Mutations in a minibinder against YceD

The target is large ribosomal RNA subunit accumulation protein YceD, from Betaproteobacteria.

Target sequence: MSHQPVIDGLELAASGAALRGTFPLDGFARLRGTLASDAGEVAYVVQGLRDERGRPCLRAKVRGALQLRCQRCLEALELDVDVDKVLVLAASQAEIDAEPAGSRGPDRVLAGRDMPVRDLIEDELILAMPYAPRHERCAAAAPASAGARRFPFTGLRGLVRGKN

Starting binder sequence: DSEIALHKLKRRALGLARKYKKKAQAEPEKKEEYALEFIDEINELALKNPKAILKMPEHLFEEDVNFVAMRVRTILQ

All structures here are computed, and every judgment about binding rests on those models rather than on experiment.

The first variant combines Lys21Phe with Met56Asp and is predicted to be beneficial. In the binder's first helix, Lys21 has no lasting partner, whereas Phe21 lies against target Ala29 and Arg30. An aromatic ring plausibly suits an arginine neighbor better than another positive charge does. In a binder loop, Asp56 loses the backbone hydrogen bond that Met56 makes to target Arg149. The contacts point to Phe21 as the useful change, though neither is tested alone. Both are carried forward into the new parent, the design on which further mutations are made.

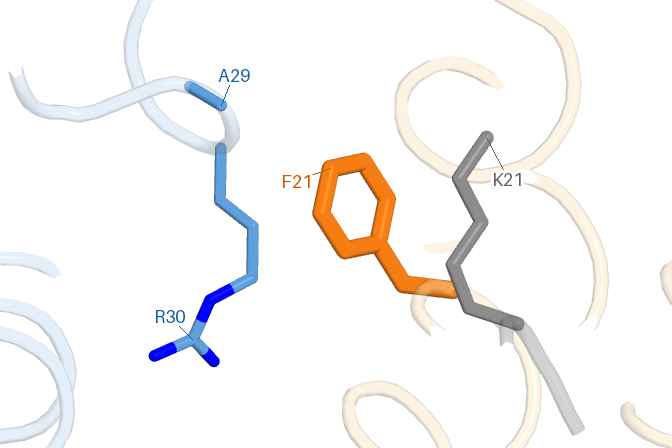
Lys21Phe beside target Ala29 and Arg30, with the old side chain gray, the new one orange and target residues blue. Each close-up shows one of several predicted models, with close polar atoms joined by dashes; a bond that most other predictions lack is treated as absent in the text.

Asp1Ser with Ile42Ala is predicted to be neutral, so the parent stays. At the binder's amino terminus, Ser1 gives up glancing contacts with target Gly102 and Arg104. In the second helix, alanine still reaches target Phe153, suggesting that this contact does not need the bulk of isoleucine.

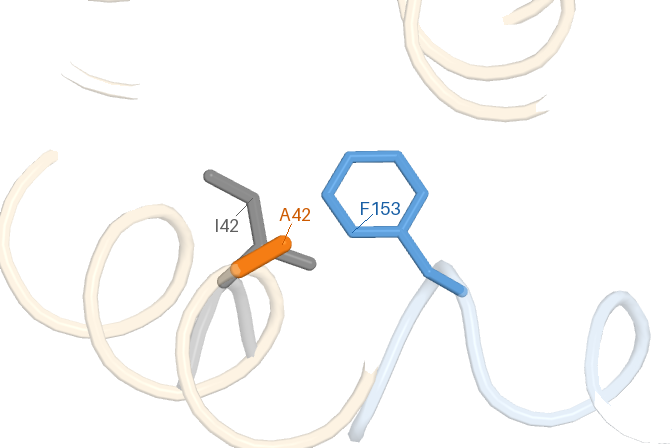
Ile42Ala beside target Phe153.

Glu62Gln and Asn66Gln, both in the binder's fourth helix, are together expected to hurt and are not kept. Position 62 gains contacts with target Tyr131 and Ala144, and position 66 meets Tyr131 more fully. Elsewhere, however, binder Ala5 and Phe21 part from target Ala101 and Ala29, respectively. Local gains may be outweighed by a poorer fit along another helix.

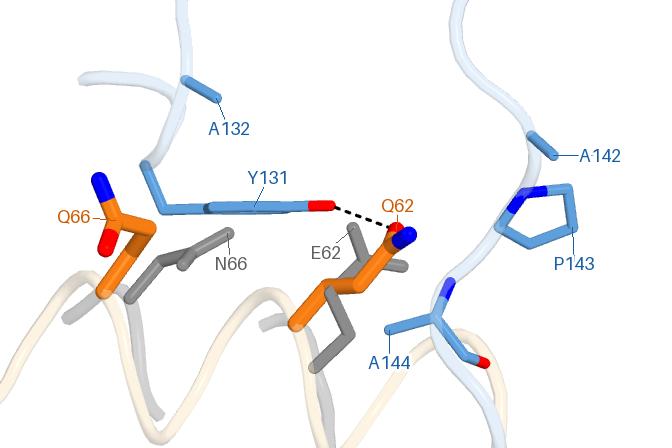
Glu62Gln and Asn66Gln with target Tyr131, Ala132, Ala142, Pro143 and Ala144.

The pair Glu32Lys and Leu47Lys is expected to make little difference, and the parent is retained. In the second helix, Lys32 rests on target Val160 as glutamate does, while Lys47 keeps leucine's contact with target Phe151 but not with Arg150. The hydrocarbon stem of lysine can probably stand in at these nonpolar contacts.

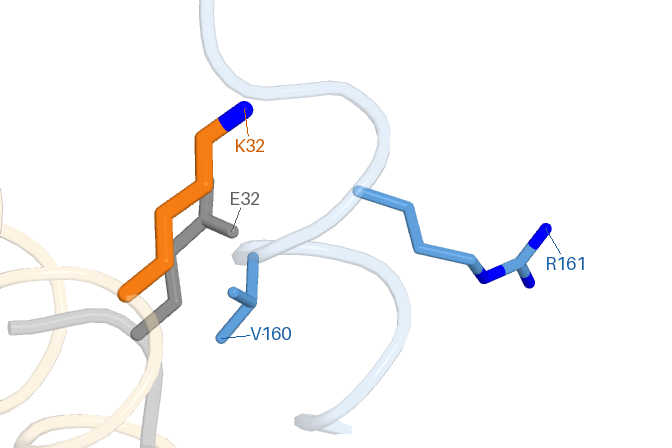
Glu32Lys with target Val160 and Arg161.

Combining Glu62Lys with Arg73Phe is predicted to be strongly deleterious, and the variant is dropped. Binder position 62 has no persistent target contact with either charge. Farther along the fourth helix, Arg73 lies against target Leu159, which Phe73 only grazes, so a more hydrophobic residue need not fit a hydrophobic partner better. The binder also shifts on the target, and its Arg18 loses contact with target Arg30 and Asp119. Either mutation could be responsible.

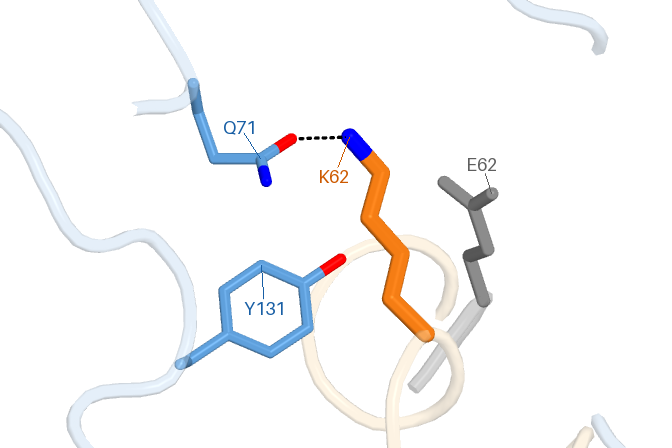
Glu62Lys with target Gln71 and Tyr131, the parent superimposed on the variant's pose.

For Asp1Asn with Val65Ala the prediction is neutral, leaving the parent unchanged. Binder residue 1 still just brushes target Arg104. In the fourth helix, Val65 sits against target Phe153, whereas the shorter alanine only skims Phe153 and Leu156. This part of the hydrophobic contact appears to tolerate some loosening.

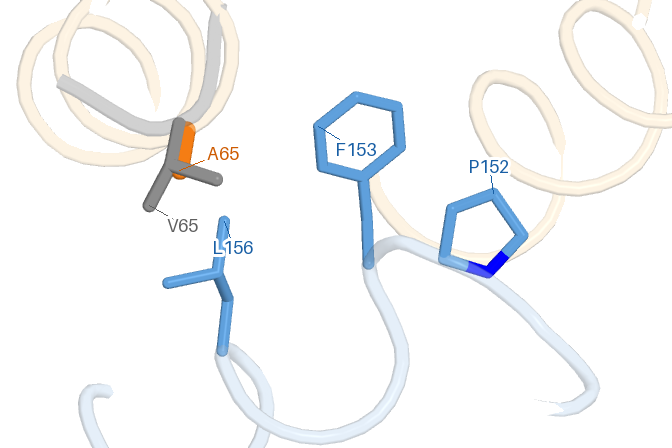
Val65Ala with target Pro152, Phe153 and Leu156.

Asp1Gln together with Ala35Ile is expected to hurt greatly and is set aside. Binder Gln1 remains at the fringe of target Arg104, while Ile35, in the second helix, loses alanine's light contact with target Val160. The binder moves, separating its Ile4, Ala5 and Arg18 from target Arg104, Ala101 and Arg30, respectively. Since serine and asparagine are tolerated at position 1, the likelier cause is a bulky, branched residue at 35 disturbing how the helices fit together.

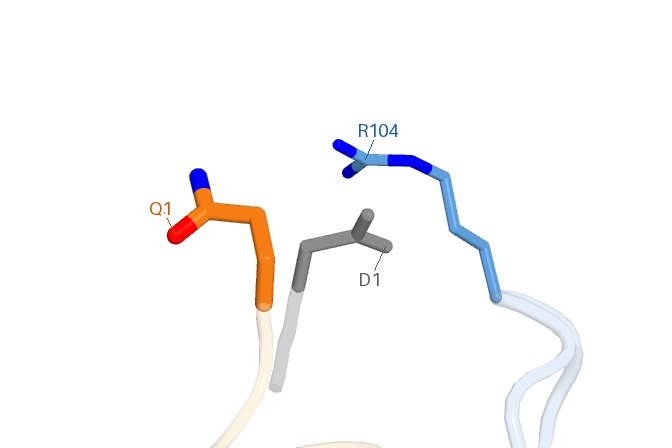
Asp1Gln near target Arg104, the parent overlaid on the variant's pose.

In the first helix, His7Arg with Lys10Leu is predicted to be deleterious, and the parent stands. Binder His7 forms a hydrogen bond to target Asp107; arginine loses it and brings a positive charge close to target Lys85. Leu10, like the lysine it replaces, makes only marginal contact with target Leu127, and it also grazes Tyr131. The lost bond and the repulsion offer a reasonable explanation, although binder Arg12 also loses its salt bridge to target Asp97.

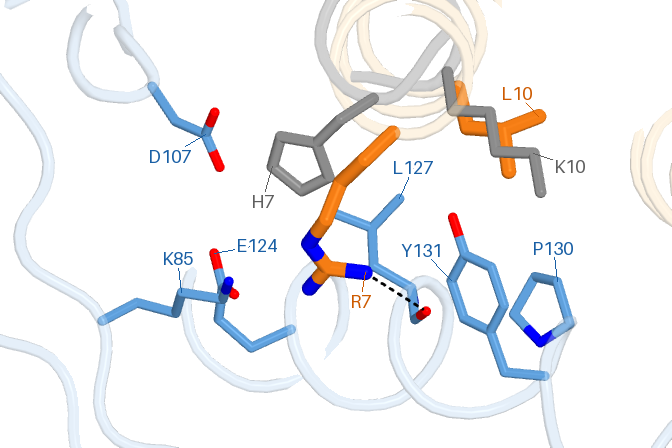
His7Arg and Lys10Leu with target Lys85, Asp107, Glu124, Leu127, Pro130 and Tyr131.

The variant carrying Glu32Asp and Phe61His is expected to hurt and is not adopted. Binder Asp32 maintains the contact with target Val160, but His61, in the fourth helix, loses the one between phenylalanine and target Pro152. The greater polarity of histidine may matter, as may aspartate's weaker tendency to form a helix.

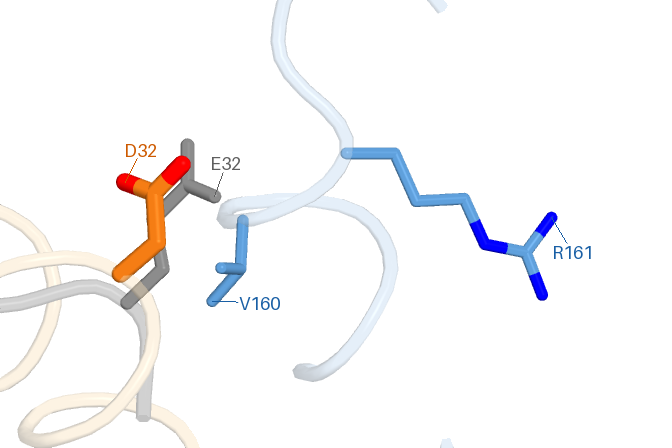
Glu32Asp with target Val160 and Arg161.

Leu14Met paired with Asp40Gly is predicted to be highly deleterious, so neither is kept. In the first helix, methionine meets the same target residues as leucine: Asp123, Ile126 and Leu127. In the second, glycine removes the salt bridge from binder Asp40 to target Arg157 and may also loosen the helix. That makes Asp40Gly the more probable cause, without clearing methionine.

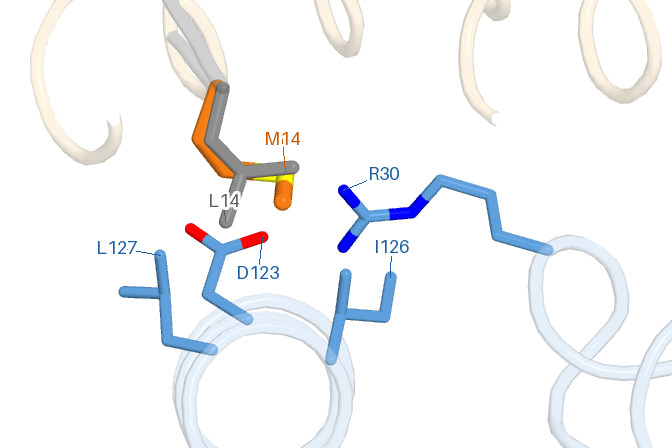
Leu14Met with target Arg30, Asp123, Ile126 and Leu127.

Phe61Tyr and Asn66Lys are jointly predicted to be neutral, and the parent remains. Binder Lys66 lies more fully against target Tyr131 than asparagine does. Tyr61 loses the contact with target Pro152, just as histidine does, so that loss alone does not readily explain the histidine variant's result. Tyrosine may better preserve the binder's own packing, or Lys66 may compensate.

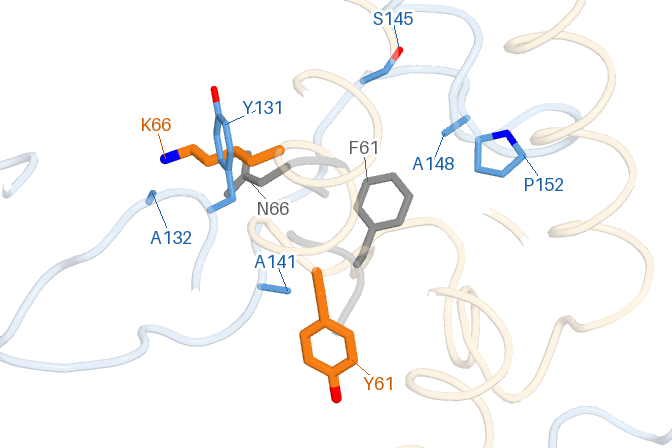
Phe61Tyr and Asn66Lys with target residues including Tyr131, Ala148 and Pro152.

Ile42Ala with Asp56Met is expected to help greatly, and this variant becomes the parent. Binder Ala42 preserves the contact with target Phe153, and the return to Met56 restores the backbone hydrogen bond to target Arg149. Target Asp97 trades its salt bridge with binder Arg12 for one with Lys48, and binder Arg11 is no longer close to the like charge of target Lys85. Because Ile42Ala is neutral alongside Asp1Ser, Met56 probably contributes much of the gain, though the two mutations may cooperate. As the bond comes from the backbone, methionine would act indirectly, perhaps by shaping the loop.

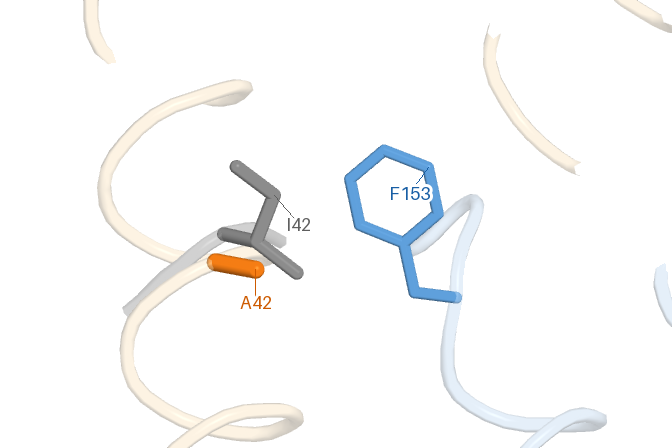
Ile42Ala shown with target Phe153.

On this parent, Ala42Lys with Ala69Leu is predicted to be severely deleterious and is discarded. Binder Lys42 loses contact with target Phe153. In the fourth helix, Ala69 fits against target Leu156, whereas leucine only brushes Phe153. The binder is displaced, taking its Phe21 away from target Ala29 and Arg30. A charge at 42 may be unwelcome beside the target's ring, and position 69 may lack room for leucine.

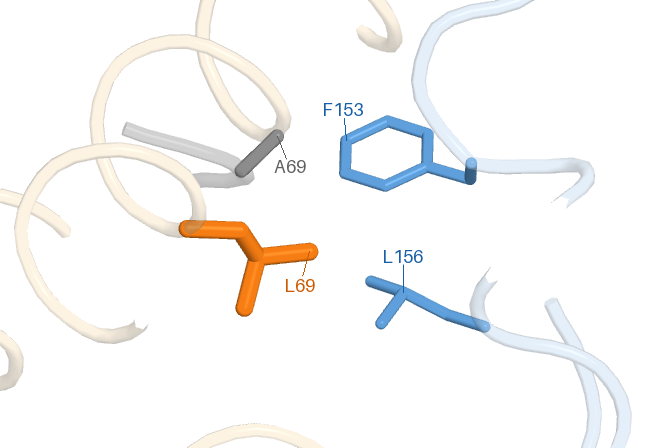
Ala69Leu with target Phe153 and Leu156, the parent superimposed on the variant's pose.

Lys10Ile and Leu36Trp together are expected to hurt substantially, and neither is carried forward. Binder Ile10 makes fuller contact with target Leu127. In the second helix, Trp36 keeps leucine's contact with target Val160 but exchanges Arg157 for Lys163. The binder again changes position, and its Phe21 leaves target Ala29 and Arg30. The large indole ring may force this movement, although both variants that place a hydrophobic residue at position 10 fare poorly.

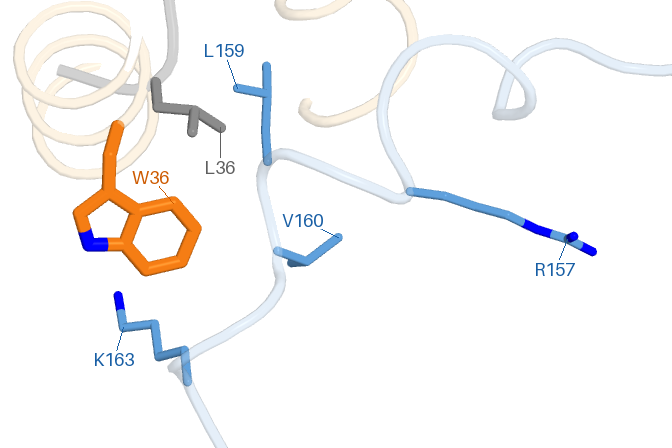
Leu36Trp with target Arg157, Leu159, Val160 and Lys163.

Glu32Phe with Ile53Leu is predicted to be neutral, so the parent is kept. Binder Phe32 retains the contact with target Val160 but not Arg161. In the third helix, Leu53 lies less closely against target Arg149 yet preserves the backbone hydrogen bond to it, which may be what matters there.

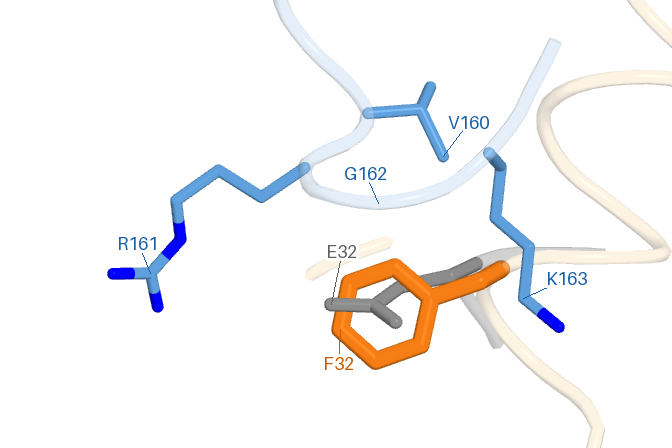
Glu32Phe with target Val160, Arg161, Gly162 and Lys163.

The best design of the series is the parent produced by Ile42Ala and Asp56Met. It differs from the start only by Lys21Phe and Ile42Ala. Its predicted binding is far better, and its interface is modelled with confidence.

Final binder sequence: DSEIALHKLKRRALGLARKYFKKAQAEPEKKEEYALEFIDEANELALKNPKAILKMPEHLFEEDVNFVAMRVRTILQ

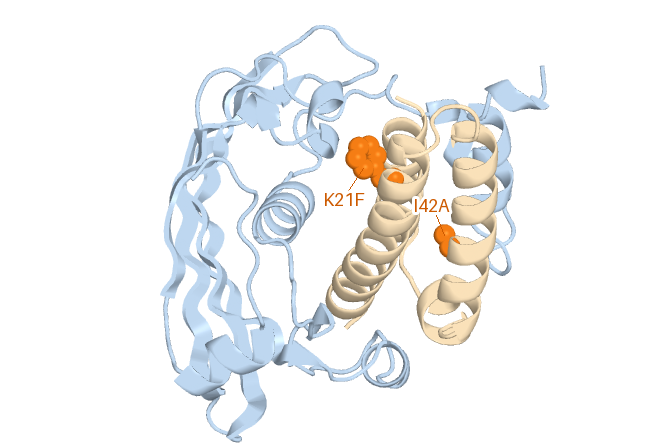
The final complex, with the target pale blue, the binder pale orange and the side chains of binder Phe21 and Ala42 as orange spheres.

The predictions favor a binder that engages two main regions of YceD, though paired mutations leave the role of each residue an inference. Along the first helix, they favor an aromatic residue at 21 against target Ala29 and Arg30, leucine at 14 against target Ile126 and Leu127, and a hydrogen bond from His7 to target Asp107. Binder Lys8, Arg11 and Arg18, never varied here, pair with target Glu99, Asp107, Glu124 and Asp123.

The second and fourth helices present nonpolar side chains to target Phe153, Leu156 and Val160. Here the models favor leucine at binder position 36, alanine or isoleucine at 42, and small residues at 35 and 69. Around this patch, they favor an acid at binder position 40 for target Arg157, and methionine at 56 with its backbone bound to target Arg149. Binder positions 1, 32, 47, 53 and 65 accept at least some substitutions.

The predictions argue against extra bulk at binder positions 35, 36 and 69, positive charge at 7 or 42, and glycine at 40, and they suggest caution with histidine at 61 or with replacing Lys10, Glu62 or Arg73. Above all, they favor side chains that leave both regions seated, since every variant that shifts the binder on the target is predicted to bind far worse.